# Editing a minibinder against a CBS domain-containing protein

The target is a CBS domain-containing protein: MYGNPPLVGDVMTRKVVALTPDAAFKDIVRAMRQWKVSALPVLEDGNKVVGIVSEADLLLKEQFRGGDPLRSLPRARSADEAPVPQPDRLSDLAKIGAVTAEELMTTPAVTVPENTPVAQAARIMAHARIKRLPVVGDNRTLLGIVSRSDLLRVFERNDEDIAQEIRHKVVAHLFPAPLEPIRVQVRDGVVHLTGRVRNTALVPVAAWLAYGVWGVVDVDCALTGPPRHQELDPGFAEEPTTRSGGAKNTV

The starting design is a 68-residue minibinder: ENVDHVDVYIRDENVYDPYEDDPNVRYRRMKFLFGGAKMSVTYLKDDEEKHLRTVRRMFGDKVSIYDV

A model of the two together, with the target as the first chain:
């Protein structure tokens, strides 16, 4: 009944268009347009991720190709900088036309292993401001790539659907007769559990099972038992006394 | 995915609890770290032994517990 959180390996695209390190600028632009992708990994020896070329990398280079004055003009010559380079017209054109994936790429590439939770991958992509995230195995071998749209499809599950699944599969199952109603609140995939339960030993289990519901990013469990002054008879035999040593179980 | 190891960090937690007015009651928080993911459990100190037993049953030898 319980599933693991969605992992990047579960949603990633396994057929990945990638670049060789010597791929030319024009071919990189064409590949991004043809395949409608915002970034392409650069592979060494056909399988190892050594970098990534993004739209931002290409946009900067395209501005230089377009005769953007910022590339040739904007540096007011500081006397403290290197001698003024004398542009060679053929060298400038060849340099622009000779730019390769390994010269354009961002290194090191931001990557994740395939067992990364989807929610964590989404946070990594947002923080690093990237739209495609290579998924790698041992020795940075490319296993796949996740796009922002792949992650958005996972997050289409709204918070109320998550909350209802937790109520039915976790809360009702573990705590059928709570001391106070158990409140399940979900906001942006973060689950908050509050309430009072009779069997507090199950509280970490509840948190773990709630975390396993697809779409859950984080669990903050604050389920408690009776207030101390309400436990008037702490000597109640709430657990069976027929428990024997032969009932011990391996972990 | 299989969890290879879980690190659990326990610390004191300041909690506003409108149902508990004893100023000597202590709240604790377990923060579970595993495989790039996390979760937390906030609880009354008096329940800590029960929670520790549950955590050890859930994870066996794959859990390390630190009191900070």
């Amino acid at each position: 009944m319980y599933g693991n959180p969605p992992l990047v390996g579960d949603v990633m695209t396994r057929k990945v268009v990638a670049l060789t390190p010597d791929a030319a600028f024009k071919d990189i632009v064409r590949a991004m347009r043809q395949w409608k992708v915002s970034a392409l990994p650069v592979l060494e020896d056909g399988n190892k991720v050594v970098g990534i070329v993004s739209e931002a990398d290409l946009l900067l280079k395209e501005q230089f190709r377009g005769g953007d004055p910022l590339r040739s003009l904007p540096r007011a010559r500081s006397a403290d900088e290197a001698p003024v380079p004398q542009p060679d017209r053929l060298s400038d054109l060849a340099k622009i036309g000779a730019v390769t994936a390994e010269e354009l790429m961002t290194t090191p590439a931001v990557t994740v292993p395939e067992n990364t939770p989807v929610a964590q991958a989404a946070r990594i992509m947002a923080h690093a401001r990237i739209k495609r995230l290579p998924v790698v195995g041992d020795n940075r071998t490319l296993l796949g790539i996740v796009s922002r749209s792949d992650l958005l499809r996972v997050f289409e599950r709204n918070d109320e659907d998550i909350a209802q699944e937790i109520r039915h599969k976790v809360v009702a199952h573990l705590f059928p007769a709570p001391l106070e109603p158990i409140r399940v609140q979900v906001r942006d995939g973060v689950v908050h559990l509050t309430g009072r339960v009779r069997n507090t030993a199950l509280v970490p289990v509840a948190a773990w099972l709630a975390y396993g519901v697809w779409g859950v990013v984080d669990v903050d469990c604050a389920l408690t038992g009776p207030p101390r002054h309400q436990e008037l008879d702490p000597g109640f035999a709430e657990e069976p006394t027929t428990r024997s040593g032969g009932a011990k179980n391996t972990v | 995915e299989n969890v290879d190891h879980v690190d659990v960090y326990i610390r004191d937690e300041n909690v506003y609890d409108p149902y508990e007015d004893d100023p000597n009651v202590r709240y604790r928080r377990m923060k579970f770290l595993f495989g790039g993911a996390k979760m937390s459990v906030t609880y009354l100190k008096d329940d800590e032994e029960k929670h520790l037993r549950t955590v050890r049953r859930m994870f066996g030898d794959k859990v390390s517990i630190y009191d900070v």

The site pairs a target strand, Asp218 to Cys221, with a largely nonpolar helix carrying Pro204, Trp208 and Tyr211. The binder's third strand hydrogen-bonds to that strand through the backbones of Ser40 and Thr42, while its helix, Phe34 and Met39 cover the target helix. Nearby target loops present Arg196 and Arg228.

All structures and effects here come from a prediction model, and real binding may differ. Each variant is compared with the parent sequence, the best design at that point.

## E1L

Replacing the binder's first residue with leucine is computed to be favorable. Glu1 only grazes the target's Asn4 and Leu7, whereas Leu1 rests against target Trp208. Covering that ring with a nonpolar side chain seems to outweigh the loss of a salt bridge between binder Asp17 and target Arg196. E1L joins the parent sequence.

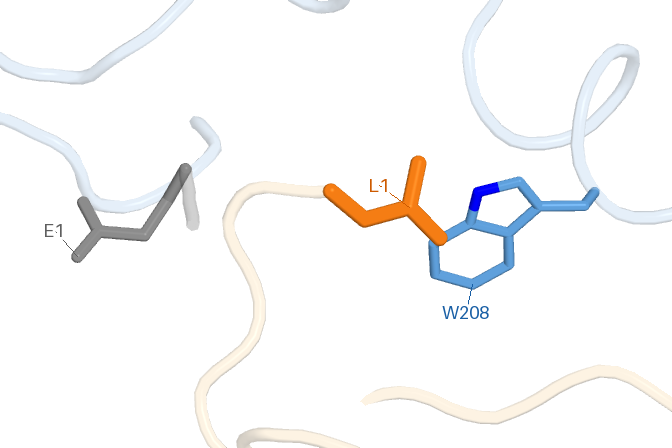
E1L beside target Trp208, with the old side chain gray, the new one orange and target residues blue. Only one of the repeated predictions is pictured each time, with dashes for its possible hydrogen bonds; some don't hold up in repeat predictions, and the text doesn't count them.

## V3L

Leucine two positions along the same loop is computed to be unfavorable. Binder Val3 sits against target Trp208, but Leu3 hardly reaches it, and binder Lys38 loses its salt bridge to target Asp218. The longer side chain may fit this spot less well, so valine stays.

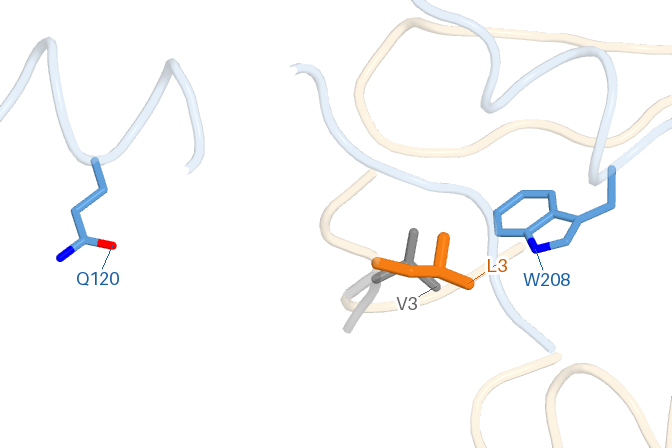
V3L with target Gln120 and Trp208.

## K38R

This swap in the binder's third strand is computed to be neutral. Arginine keeps the salt bridge to target Asp218, though lysine's packing against it is lost and the binder shifts. The shared positive charge may be what matters, and the parent sequence keeps Lys38.

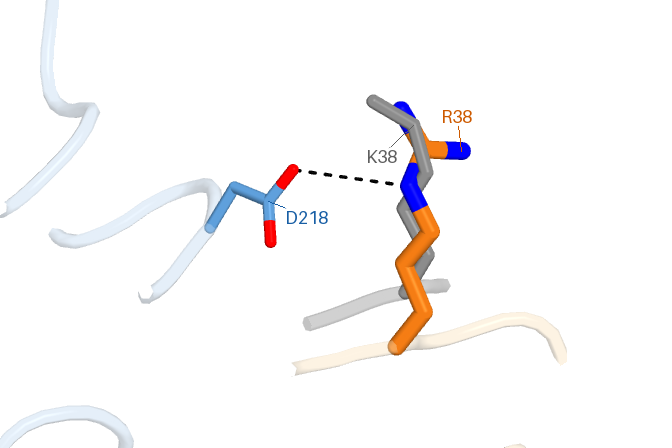
K38R next to target Asp218.

## V55M

In the binder's helix, V55M is computed to be strongly unfavorable. Val55 lies against target Pro204, and with methionine the model cannot place the binder reliably. A snug space that suits compact valine probably has no room for a longer chain. The edit is dropped.

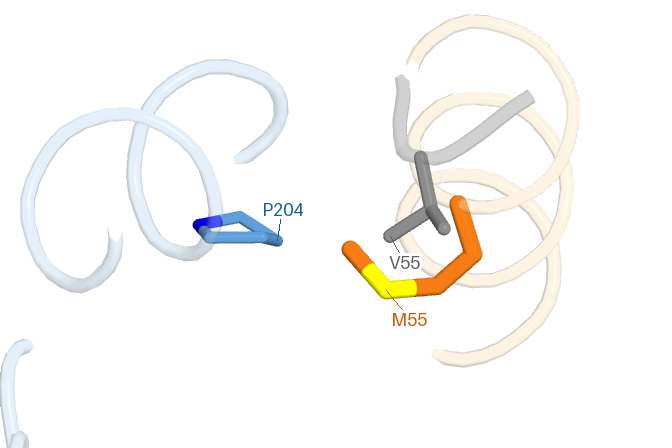
V55M and target Pro204.

## D47I

Isoleucine near the start of that helix is computed to be highly unfavorable. Binder Asp47 touches and hydrogen-bonds to target Thr200, although it also lies near the like-charged target Glu231. Isoleucine would remove that repulsion, but its side chain cannot hydrogen-bond, which may be why no dependable binding arrangement emerges. Asp47 remains.

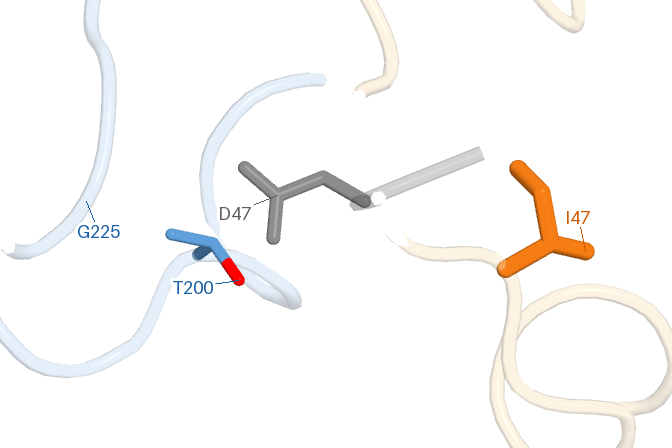
D47I overlaid on the parent pose, with target Thr200 and Gly225.

## G35H

The effect of this loop edit is computed to be unfavorable. Neither glycine nor histidine makes a consistent target contact, so direct interactions do not explain it. The binder moves, and its Asp22 loses a salt bridge to target Arg228. Glycine, which is retained, may allow a backbone shape the loop needs.

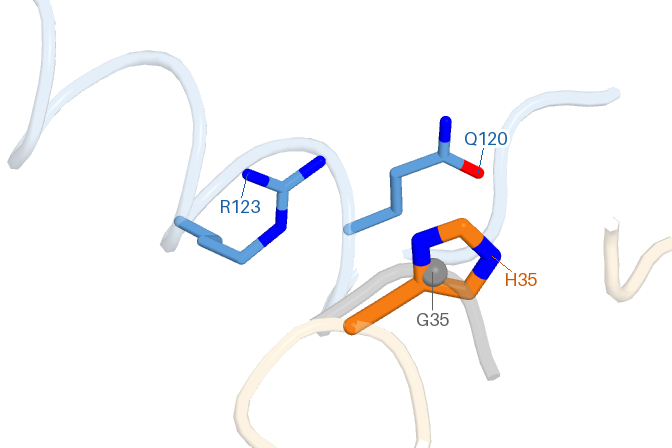
G35H with target Gln120 and Arg123.

## F34Y

Adding a hydroxyl to Phe34, in the binder's second strand, is computed to be unfavorable. Tyrosine still meets target Trp208 and Tyr211, and also reaches the target's Pro5 and Pro117. The binder shifts, with its Lys50 replacing its Thr54 in packing against target Ala201. Accommodating the hydroxyl may cost more than the extra contacts return, and Phe34 stays.

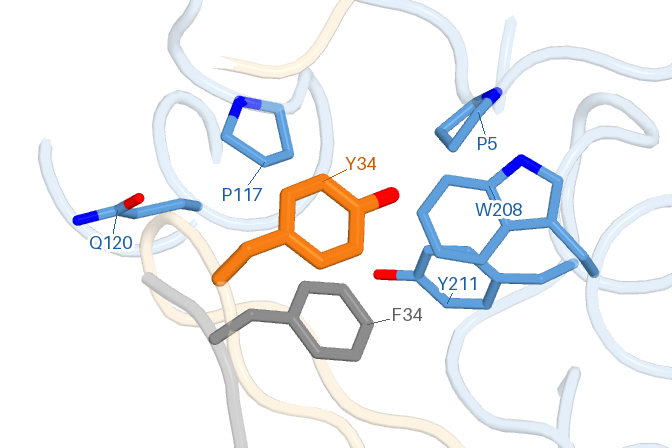
F34Y among target Pro5, Pro117, Gln120, Trp208 and Tyr211.

## L44K

Lysine at position 44, in the binder's third strand, is computed to be favorable. Leu44 has no lasting contact with the target, while Lys44 lies along target Thr224 and hydrogen-bonds to the backbone of target Pro226.

As the binder resettles, its Tyr19 meets target Arg196, and its Glu20 touches target Pro227 and hydrogen-bonds to the Arg228 backbone. These gains appear to outweigh both the new charge near positive Arg196 and the lost packing of binder Thr54 on target Ala201. L44K is carried forward.

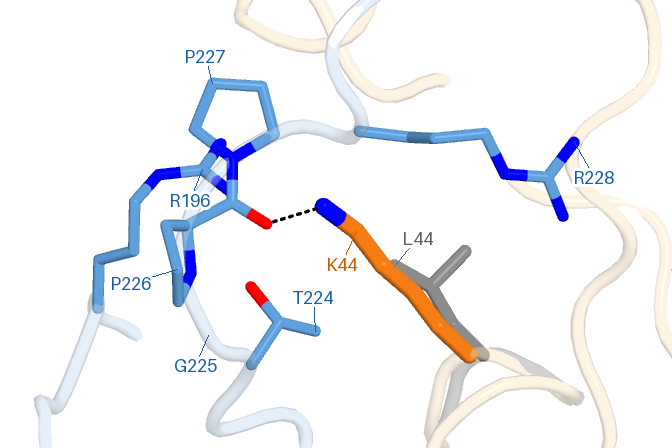
L44K with target Arg196 and the loop from Thr224 to Arg228.

## F34D

Aspartate in place of binder Phe34 is computed to be very unfavorable. The phenyl ring leans on target Trp208 and Tyr211, and the variant yields no trustworthy pose. A short, charged group is probably a poor partner for those aromatic rings. Phenylalanine, preferred over both replacements, is kept.

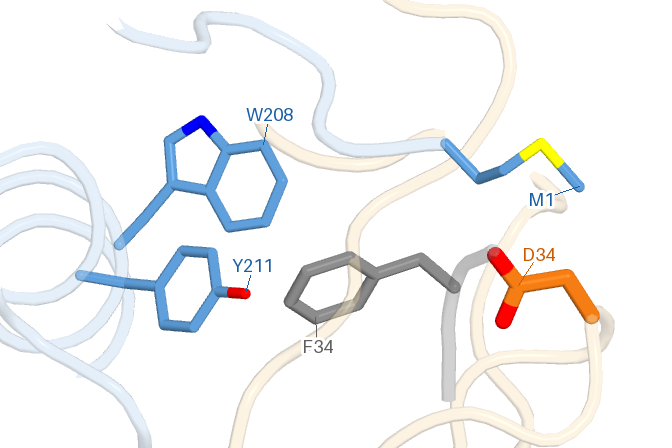
F34D overlaid on the parent pose, with target Met1, Trp208 and Tyr211.

## A37G

Trimming binder Ala37 to glycine is computed to be favorable. Alanine, in the third strand, presses against target Tyr211, while glycine only brushes it, so the contacts do not account for the gain. Extra backbone freedom or relief of crowding might. A37G enters the parent sequence.

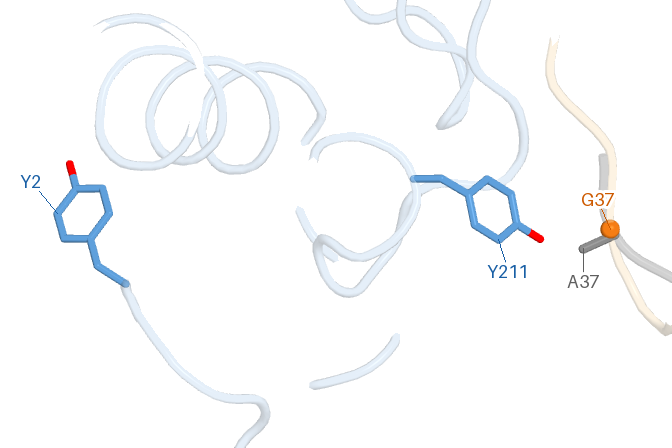
A37G near the target's Tyr2 and Tyr211.

## L1I

Exchanging binder Leu1 for its isomer is computed to make little difference. Leucine now touches target Trp208, Tyr211 and Gly212, whereas isoleucine holds no steady contact. This suggests that E1L may owe its benefit partly to removing glutamate, rather than to leucine's packing alone. Leu1 stays.

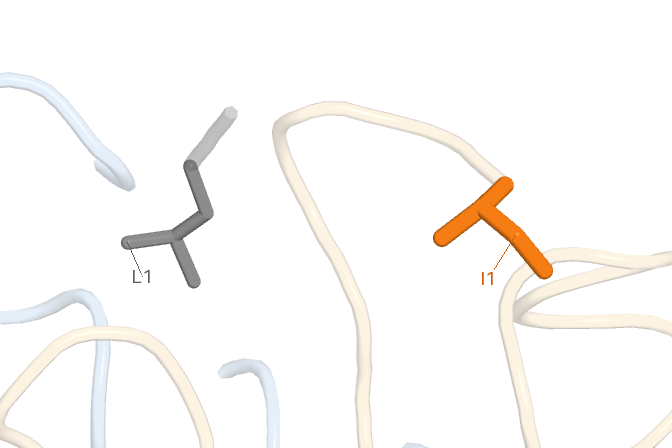
L1I, with the parent binder overlaid on the variant's pose.

## M39Q

M39Q, in the binder's third strand, is computed to be sharply unfavorable. Met39 nestles among target Ala207, Trp208, Tyr211 and Val219, spanning helix and strand. With glutamine, the binder's placement becomes uncertain. The side chains are similar in size, so burying a polar amide is the likely problem. Methionine is retained.

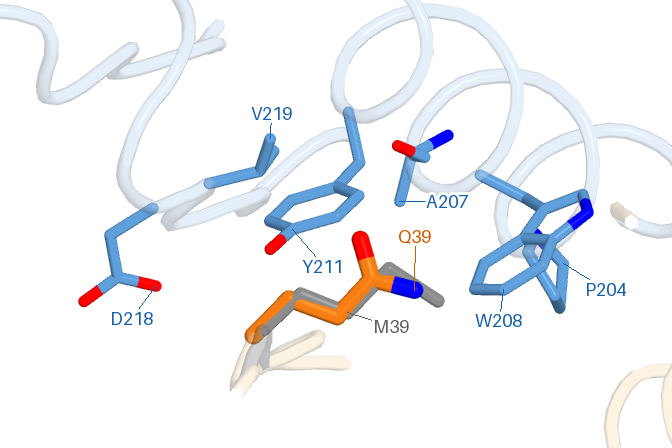
M39Q overlaid on the parent pose, with target residues including Ala207, Trp208, Tyr211 and Val219.

## K38R alongside L44K and A37G

On the updated parent sequence, K38R is again computed to be neutral. This time both lysine and arginine pack against target Asp218 and form the salt bridge, supporting the idea that either positive side chain serves. Lys38 remains.

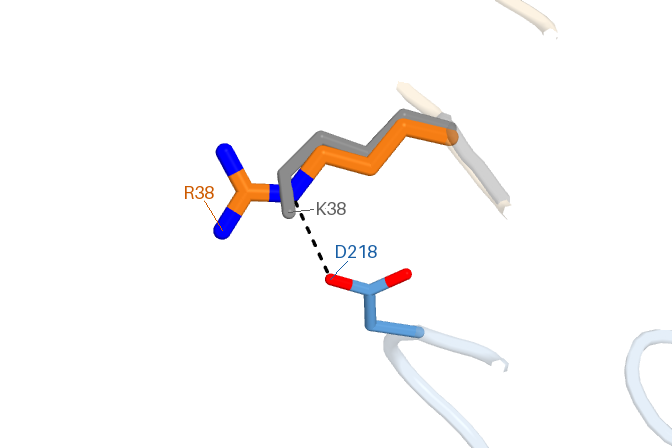
K38R in the updated binder, beside target Asp218.

## V25A

Shortening binder Val25 is computed to have essentially no effect. This loop residue rests on target Arg228, and alanine gives up that contact. Meanwhile, binder Asp21 gains packing and a hydrogen bond with target His229, which may compensate. The parent sequence is unchanged.

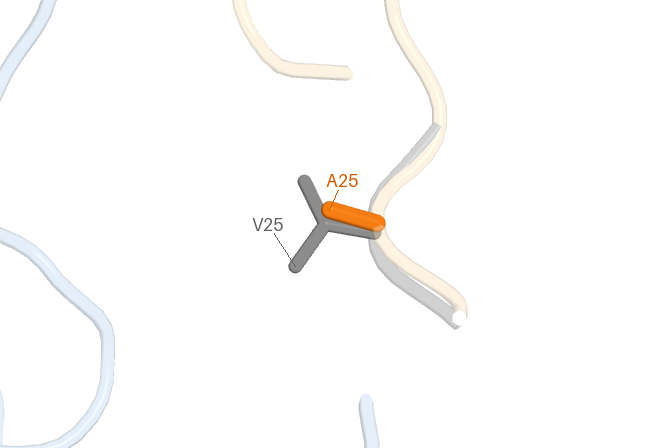
V25A, with the parent binder superimposed on the variant's pose.

## D17A

Removing the carboxylate of binder Asp17 is computed to be strongly unfavorable. This loop residue only skims target Thr224, while Ala17 contacts target Gln120 in a shifted pose. Binder Asp22 loses its salt bridge to target Arg228, and binder Ser40 its hydrogen bond to target Asp220. Asp17 may act indirectly, perhaps by shaping its loop, and it is kept.

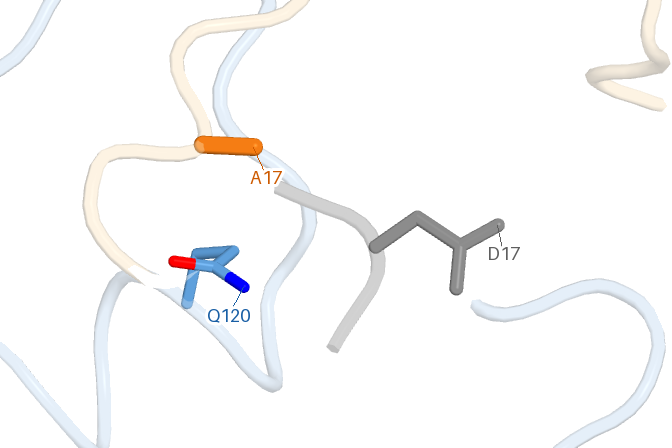
D17A and target Gln120, with the parent binder overlaid on the variant's pose.

## E1L, A37G and L44K together

The best design carries these three edits and is computed to be far more favorable than the start, with a confidently predicted interface: LNVDHVDVYIRDENVYDPYEDDPNVRYRRMKFLFGGGKMSVTYKKDDEEKHLRTVRRMFGDKVSIYDV

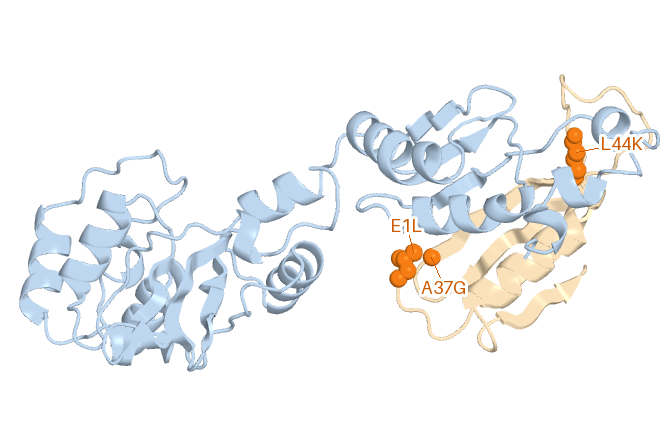
The final complex, with the target pale blue, the binder pale orange and side chains that differ from the start as orange spheres.

## What this target wants from a binder

The predictions favor backbone pairing of binder Ser40 and Thr42 with the target strand, beside a closely fitted nonpolar cover for target Pro204, Trp208 and Tyr211. In the binder, that cover uses phenylalanine at 34, methionine at 39 and compact valines at 3 and 55, joined by Met58 and Phe59.

Around it, they favor a hydrogen-bonding Asp47 facing target Thr200, Lys44 reaching the target loop at Pro226, and lysine or arginine at 38 opposite target Asp218. Binder position 1 accepts leucine or isoleucine, position 25 accepts valine or alanine, and glycine does best among the residues tried at 35 and 37.

The changes to avoid in the binder, by these predictions, are added polarity at 34 or 39, longer side chains at 3 or 55, and nonpolar replacements for Asp47 or Asp17, even though Asp17 scarcely meets the target.